Scientist: The target is a phosphopantetheine-binding protein from Streptomyces: MTPVAAHLAQARDLLRGCLRPPSMSDLISDTDLLAYAGVDSLATIQLIARCEAVLDRPLTPHEAGGLDSITAVAELLATSPAAGTGTSTEGTSERGRA

The starting nanobody, numbered sequentially along its chain, is: QVQLQESGGGLVQAGGSLRLSCAASGNISSFLYTGWYRQAPGKEREFVASILKDGTIFYADSVKGRFTISRDNAKNTVYLQMNSLKPEDTAVYYCAVFVRRGSGGRDFERYWGQGTQVTVSS

Backbone model:
């Protein structure tokens, strides 16, 4: 499984939180252009906010403007994972990175 | 155009509290999102908290339970109540807003405030 493919479910879940009804995300393929699938500017801002909360940082203008598909969201998540949580060391606090 | 001014920063001992304000000028009714971010020396700017137009709120894991974001729409102001402050919270705190742009449907522009310094001493 590619790193992007490992994040597709997470990306779809983030999009689901932006839609009314949330199940609308099930009608959108991973590569569909979100603008043509009915994802408007408000839903796009919500998606950016959810991505920023997951990544714990602001998106750059290029990143924010590039969230055109579920695959694009997964690519963003794959390049900035939460993998630095200290899974390699036992018994240590893993709150945020410093 | 949008202008933002943060206030309420200062020096405080660990365990203390501060309340930051982000006052906007211009037409704030077009804001879809207001967020707080912070940047410590030598580090990248990081997300702290956000409140969307529909009232949805997000927090960074490092501040959950200690910080509370709120909004007063009549005053065009967003607040960040910071409790149980730690030295690790020392940073310049910025507010930012997203404004909808008329071209392209998904286009937006983010405006940043000038920042307010928060220093938490041990």
């Amino acid at each position: 499984m590619t790193p992007v493919a490992a994040h597709l479910a997470q990306a779809r879940d983030l999009l689901r939180g932006c839609l009314r009804p949330p199940s609308m995300s099930d009608l959108i393929s991973d590569t569909d252009l979100l603008a043509y699938a009915g994802v408007d500017s408000l839903a796009t801002i919500q998606l950016i906010a959810r991505c920023e909360a997951v990544l714990d940082r602001p998106l750059t203008p290029h990143e924010a403007g590039g969230l055109d598909s579920i695959t694009a969201v997964a690519e963003l998540l794959a390049t900035s994972p939460a993998a630095g949580t200290g899974t390699s060391t036992e018994g240590t606090s893993e709150r945020g990175r410093a | 155009q949008v202008q933002l001014q943060e206030s309420g920063g200062g020096l405080v001992q660990a365990g203390g509290s501060l309340r930051l304000s982000c006052a906007a000028s211009g037409n704030i009714s077009s804001f879809l999102y207001t967020g707080w971010y912070r940047q410590a020396p030598g580090k990248e700017r990081e997300f702290v908290a956000s409140i969307l137009k529909d009232g949805t709120i997000f927090y960074a894991d490092s501040v959950k339970g200690r910080f509370t974001i709120s909004r007063d729409n009549a005053k065009n102001t967003v607040y960040l109540q910071m409790n149980s402050l730690k030295p690790e919270d020392t940073a310049v705190y910025y507010c930012a807003v997203f404004v909808r742009r008329g071209s392209g449907g998904r286009d937006f522009e983010r405006y940043w405030g000038q920042g307010t310094q928060v220093t938490v001493s041990s």

Colleague: All structures and binding outcomes here are computed, and none has been tested by experiment.

Scientist: The first round is F108G, in the nanobody's CDR3. How does it fare?

Colleague: It ranks far lower than the starting design, our reference. F108 rests against the target's I45, I48 and A64, a hydrophobic patch on its helices. Glycine leaves no side chain to cover that patch, which probably explains why no reliable binding pose emerges.

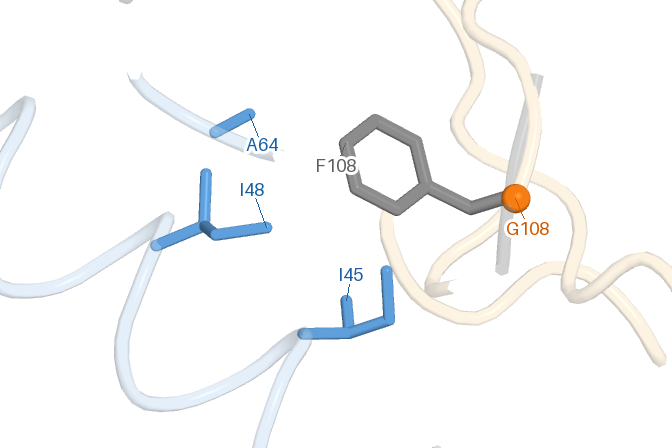
F108G beside target I45, I48 and A64, with the old side chain gray, the new one orange and target residues blue. The close-ups each come from a single predicted structure, whose polar contacts are dashed; a bond that most other predictions lack is treated as absent in the text.

Scientist: What about F108I at the same position?

Colleague: That is a predicted loss, though smaller than with glycine, and the pose is again uncertain. Isoleucine is hydrophobic, but it branches close to the backbone, so its shape may suit this patch poorly.

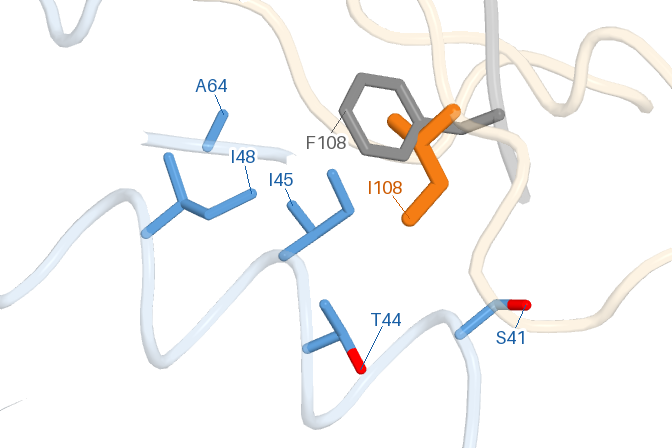
F108I with target T44, I45, I48 and A64.

Scientist: And G105N with R110K, both in CDR3?

Colleague: The pair is expected to be a much weaker binder. In the reference, G105 hydrogen-bonds through its backbone to the target's S41, and R110 forms a salt bridge with the target's E52. The variant has no dependable pose, and this round cannot separate the mutations.

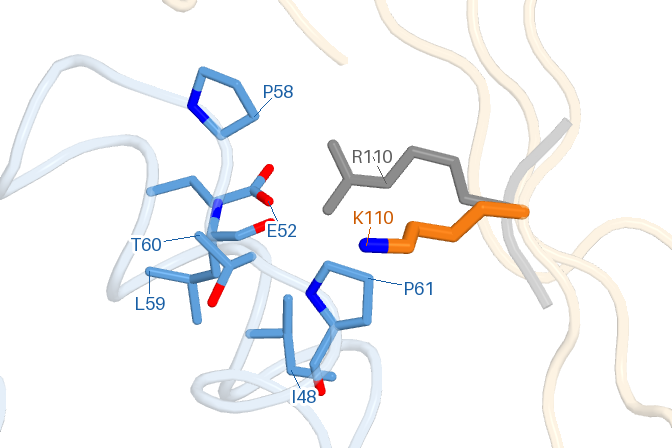
R110K with target E52, P58, L59 and P61.

Scientist: Next come Y33D in CDR1 and L52R in CDR2.

Colleague: Together they are predicted to be very harmful. Y33 lies against the target's I45 and A49 and hydrogen-bonds to its E52, while the binder's L52 touches target Q46 and A49. No convincing complex forms. Both mutations bring charge to a largely nonpolar surface, and the aspartate could also repel E52, so either might be responsible.

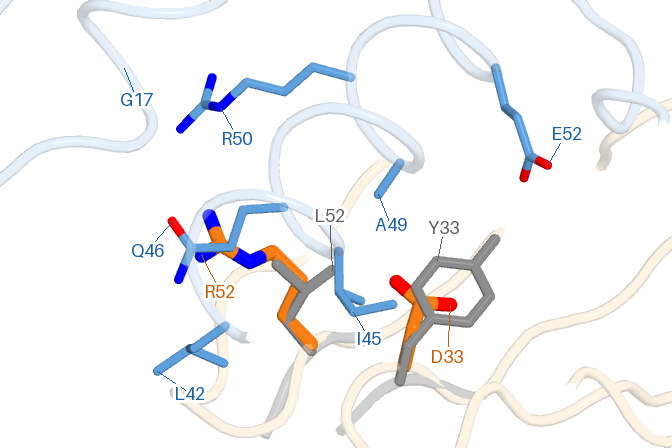
Y33D and L52R with target I45, Q46, A49 and E52.

Scientist: What does R110K do alone?

Colleague: It ranks far lower, with no trustworthy pose, so the earlier pair's loss needs no contribution from G105N. Lysine keeps the positive charge but lacks arginine's flat guanidinium group, which can offer several hydrogen bonds at once. The bridge to target E52 seems to depend on reach and geometry as well as charge.

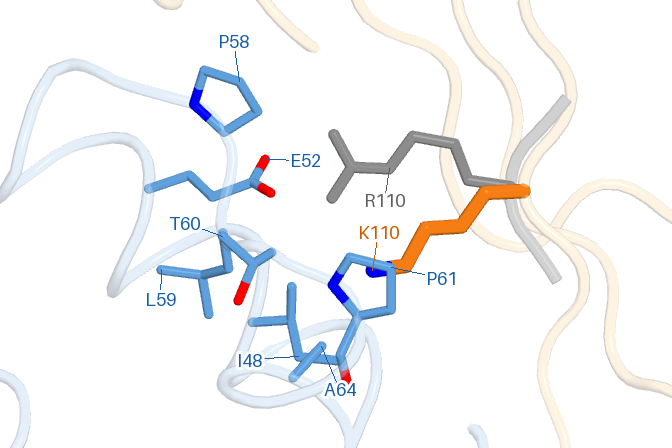
R110K with target I48, E52, L59 and P61.

Scientist: How about R106D with R110M, again in CDR3?

Colleague: A large predicted loss. R106 leans on the target's A35 and forms a salt bridge with its D68. Aspartate would face a like charge there, and methionine cannot form a salt bridge with target E52. The pose is unresolved, and the change at 110 might be enough to explain that.

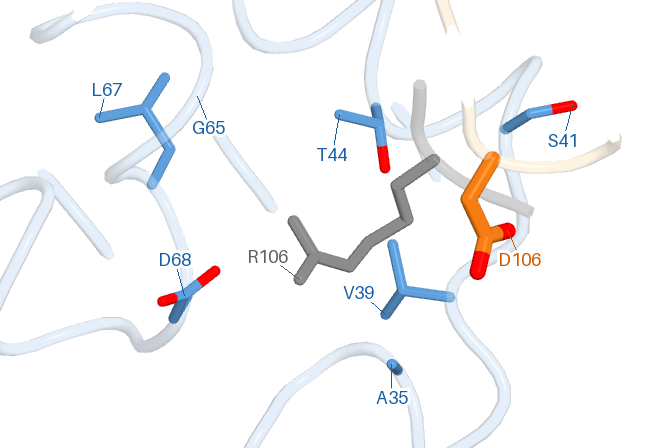
R106D with target A35, G65 and D68.

Scientist: Now L32F in CDR1 and F58V in CDR2.

Colleague: This design ranks lower. L32 touches the target's I45, and F58 spreads across its A49, R50 and A53. Valine would cover less of that helix, and phenylalanine at 32 might crowd its neighbors, but without a settled pose both are guesses.

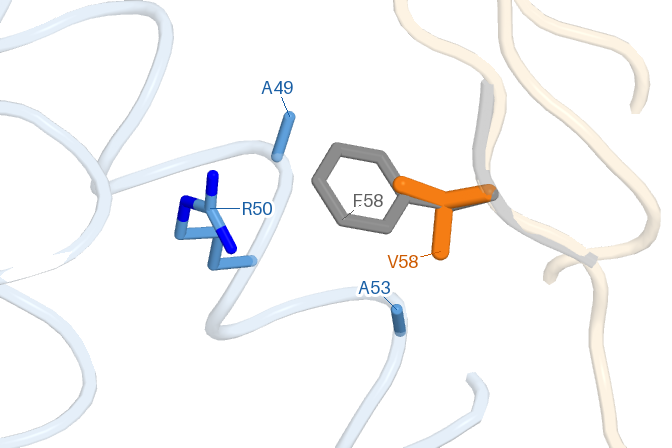
F58V with target A49, R50 and A53.

Scientist: And R110L by itself?

Colleague: It is expected to bind far more weakly, and the prediction cannot place it reliably. Leucine offers neither charge nor hydrogen bonds to target E52, which supports the idea that the arginine's salt bridge anchors the complex.

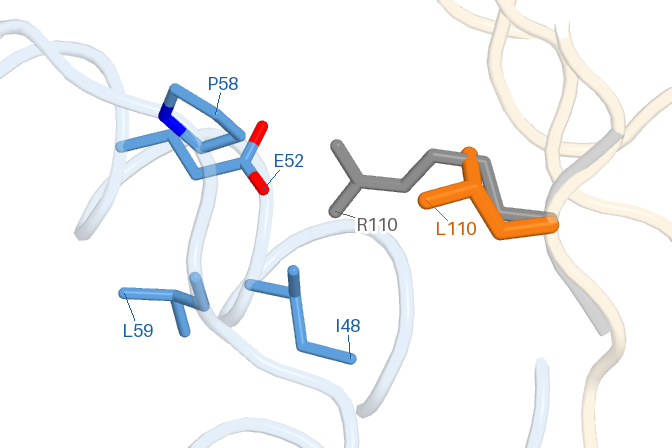
R110L with target I48, E52, P58 and L59.

Scientist: What happens with R106Y and R110W?

Colleague: They rank far below the reference, with no clear pose. Neutral rings replace the arginines that pair with the target's D68 and E52. Since changing R110 alone is already so costly, we learn little about tyrosine at 106.

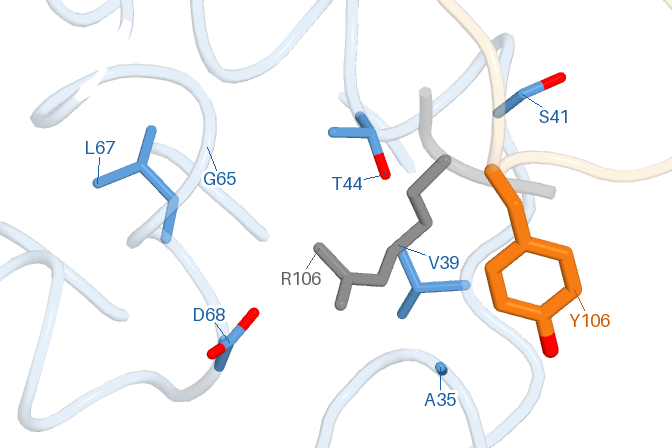
R106Y with target A35, G65 and D68.

Scientist: The next mutation is F98N, in CDR3.

Colleague: It is predicted to be very harmful. F98 sits against the target's I45 and I48, and the variant has no credible pose. A small polar amide is probably a poor substitute for a ring against those hydrophobic side chains.

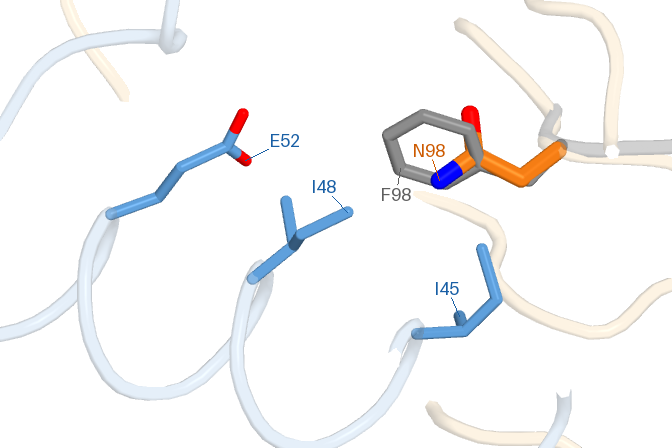
F98N with target I45, I48 and E52.

Scientist: What about G105R?

Colleague: That is a large predicted gain, and it becomes the reference. Glycine reaches only the target's S41, through backbone hydrogen bonds. Arginine instead lies along target A35, V39, D40 and T44, hydrogen-bonds to T44 and the backbones of V39 and L67, and forms a salt bridge with D68. Its long, positive side chain appears to fill an unused site edged with acids and backbone oxygens. Elsewhere, the binder's D54 trades a hydrogen bond to target Q46 for a salt bridge with target R20.

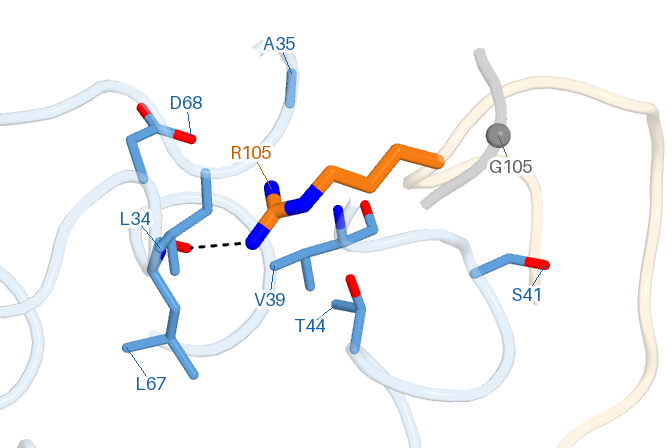
G105R with target A35, V39, T44, L67 and D68.

Scientist: On that background, how do D54A in CDR2 and G104A in CDR3 do?

Colleague: They rank far lower, and the pose becomes unreliable. Alanine at 54 cannot keep the bridge to target R20. G104 only grazes target S41, but glycine's flexibility may help shape the loop next to the binder's R105. Either could matter.

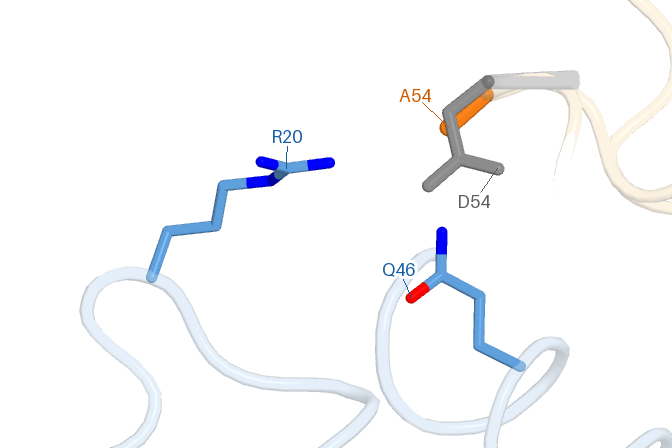
D54A with target R20 and Q46.

Scientist: And Y33L with F108L?

Colleague: This is expected to be a stronger binder, so both mutations carry forward. In the reference, Y33 touches target A49 and hydrogen-bonds to E52; L33 gives up that bond and meets target I45 and A49. At 108, phenylalanine contacts target T44, I45 and I48, whereas leucine contacts I45 and A64.

The pose shifts too. The binder's L52 gains target I45, and its F58 gains A49 while leaving A53. Binder L32 leaves target L42, the D54 bridge to target R20 disappears, and framework E46 approaches the like-charged target D56. The leucines may let the hydrophobic surfaces fit together better, but neither can be credited alone.

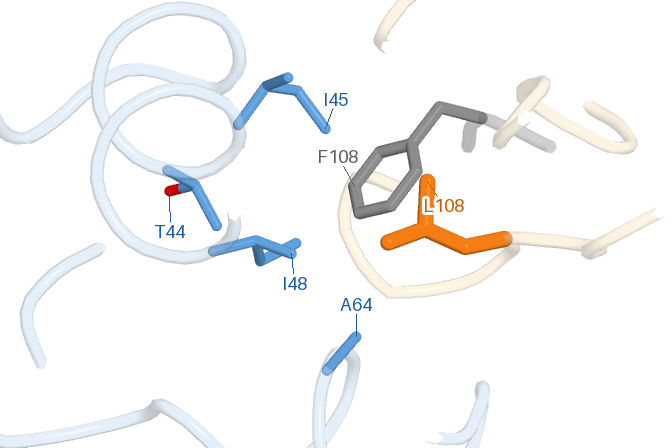
F108L with target T44, I45, I48 and A64.

Scientist: Next is F98N with R100H, both in CDR3.

Colleague: A large predicted loss, with no firm pose. F98 now rests on the target's I48, P61 and A64, while R100 only brushes its S41. Given the earlier result for F98N alone, removing the ring is the likelier cause.

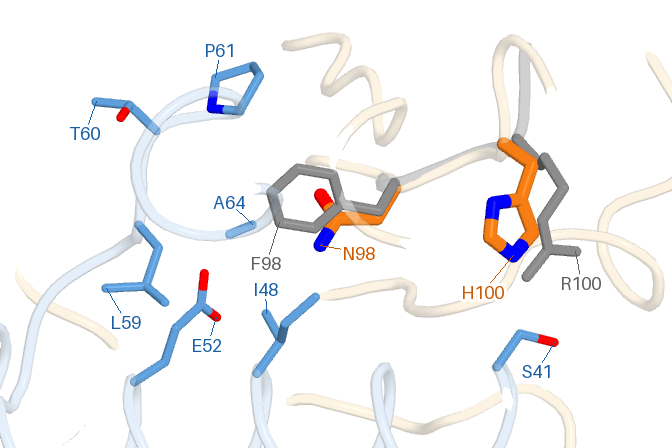
F98N and R100H with target S41, I48, P61 and A64.

Scientist: What about E109Q and Y111S, further along CDR3?

Colleague: They rank lower. Neither position contacts the target consistently, before or after, although the pose moves. The contacts do not explain this result.

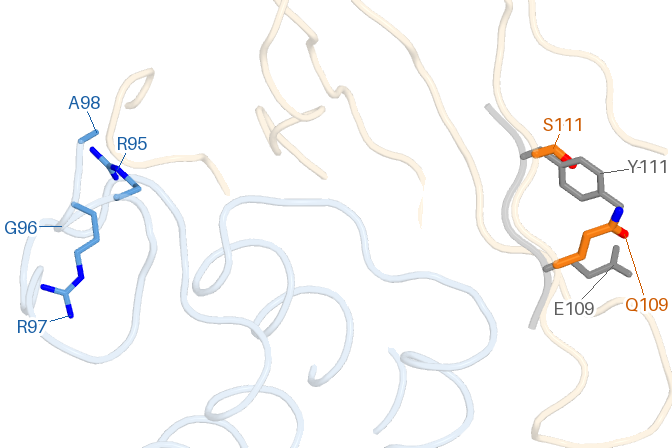
E109Q and Y111S with target R95, G96, R97 and A98.

Scientist: How does L32W fare with D54G?

Colleague: The pair is predicted to be very harmful, leaving the pose in doubt. L32 touches target I45, and D54 now only skims target Q46. Tryptophan may be too bulky, or glycine may loosen CDR2.

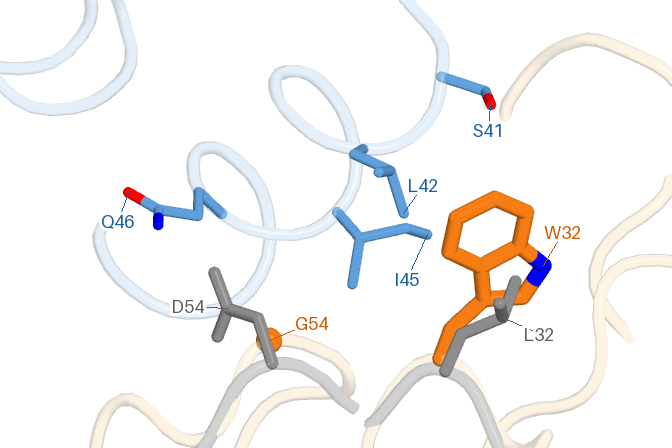
L32W and D54G with target L42, I45 and Q46.

Scientist: And L32Q with F58D?

Colleague: That design ranks far lower and docks differently. In the reference, L32 meets target I45, and F58 meets target A49 and R50. Now Q32 touches target L27, while D58 touches target P21 and hydrogen-bonds to S23. Making both positions polar seems to weaken the modelled hold on the original helix.

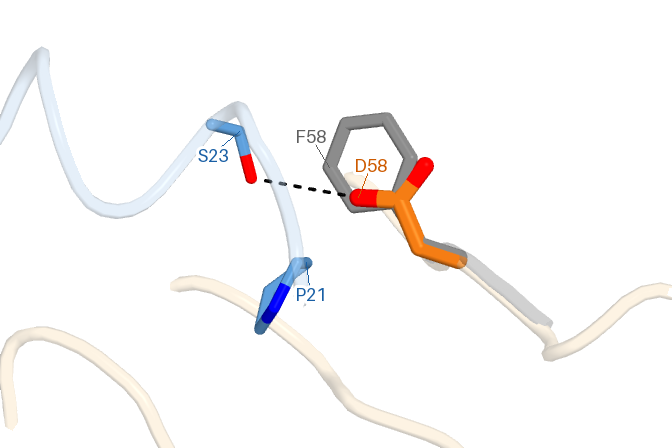
F58D with target P21 and S23.

Scientist: What about L52I in CDR2 with R106N in CDR3?

Colleague: They are predicted to be helpful and give us a new reference. I52 keeps leucine's contacts with target I45 and Q46 but leaves A49. R106 has a salt bridge with target D68 and a hydrogen bond to the backbone of target G65. N106 keeps that backbone bond, nestles against G65 and hydrogen-bonds to D68, so a neutral amide appears sufficient here. As the pose shifts, binder L33 gains target I48 and binder F58 gains target Q46. The benefit cannot be assigned to either mutation alone.

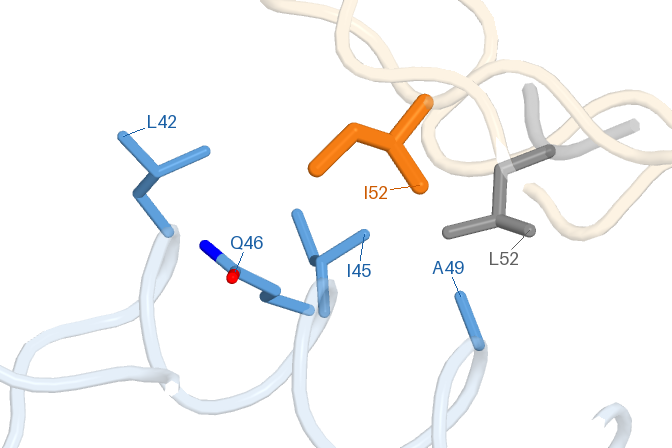
L52I with target L42, I45, Q46 and A49.

Scientist: Which design is best overall?

Colleague: That one, carrying Y33L, L52I, G105R, R106N and F108L. It ranks far higher than the start, with a confidently predicted interface. Its sequence is: QVQLQESGGGLVQAGGSLRLSCAASGNISSFLLTGWYRQAPGKEREFVASIIKDGTIFYADSVKGRFTISRDNAKNTVYLQMNSLKPEDTAVYYCAVFVRRGSGRNDLERYWGQGTQVTVSS

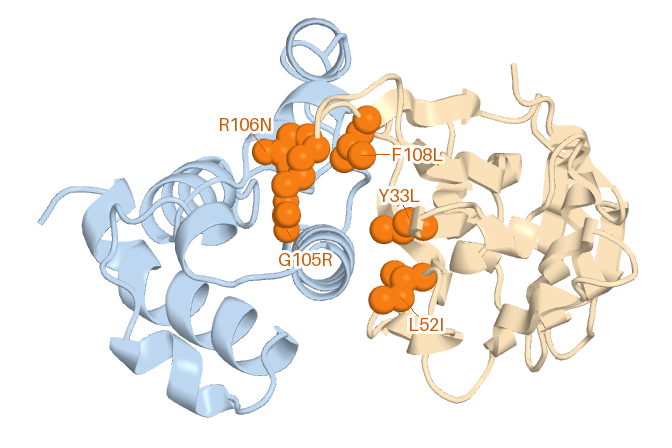
The final complex, with the target pale blue, the binder pale orange and side chains that differ from the start as orange spheres.

Scientist: So what does this target want from a binder?

Colleague: The predictions favor hydrophobic cover for the target's I45, I48, A49 and A64, with the binder's L32, L33, I52, F58, F98 and L108 lying over and around them. Shape seems to matter: leucine at 108 is part of a gain, while isoleucine and glycine rank lower in the starting background.

Around that core, they favor arginine at binder 110, which pairs with target E52 and, in the final model, also hydrogen-bonds to the backbone of target L59. Arginine at binder 105 gives the clearest single gain, ending against target A35 and the backbone of V39, while asparagine at binder 106 hydrogen-bonds to target G65 and D68. The framework's Y37, R45, F47 and W112, never varied, cover the target's stretch from E52 to P58.

The predictions argue against replacing the binder's R110, even with lysine, or stripping the hydrophobic side chains from 98 and 108. Polar or charged residues at binder 32, 33, 52 and 58 also look unfavorable, though that evidence comes only from paired mutations.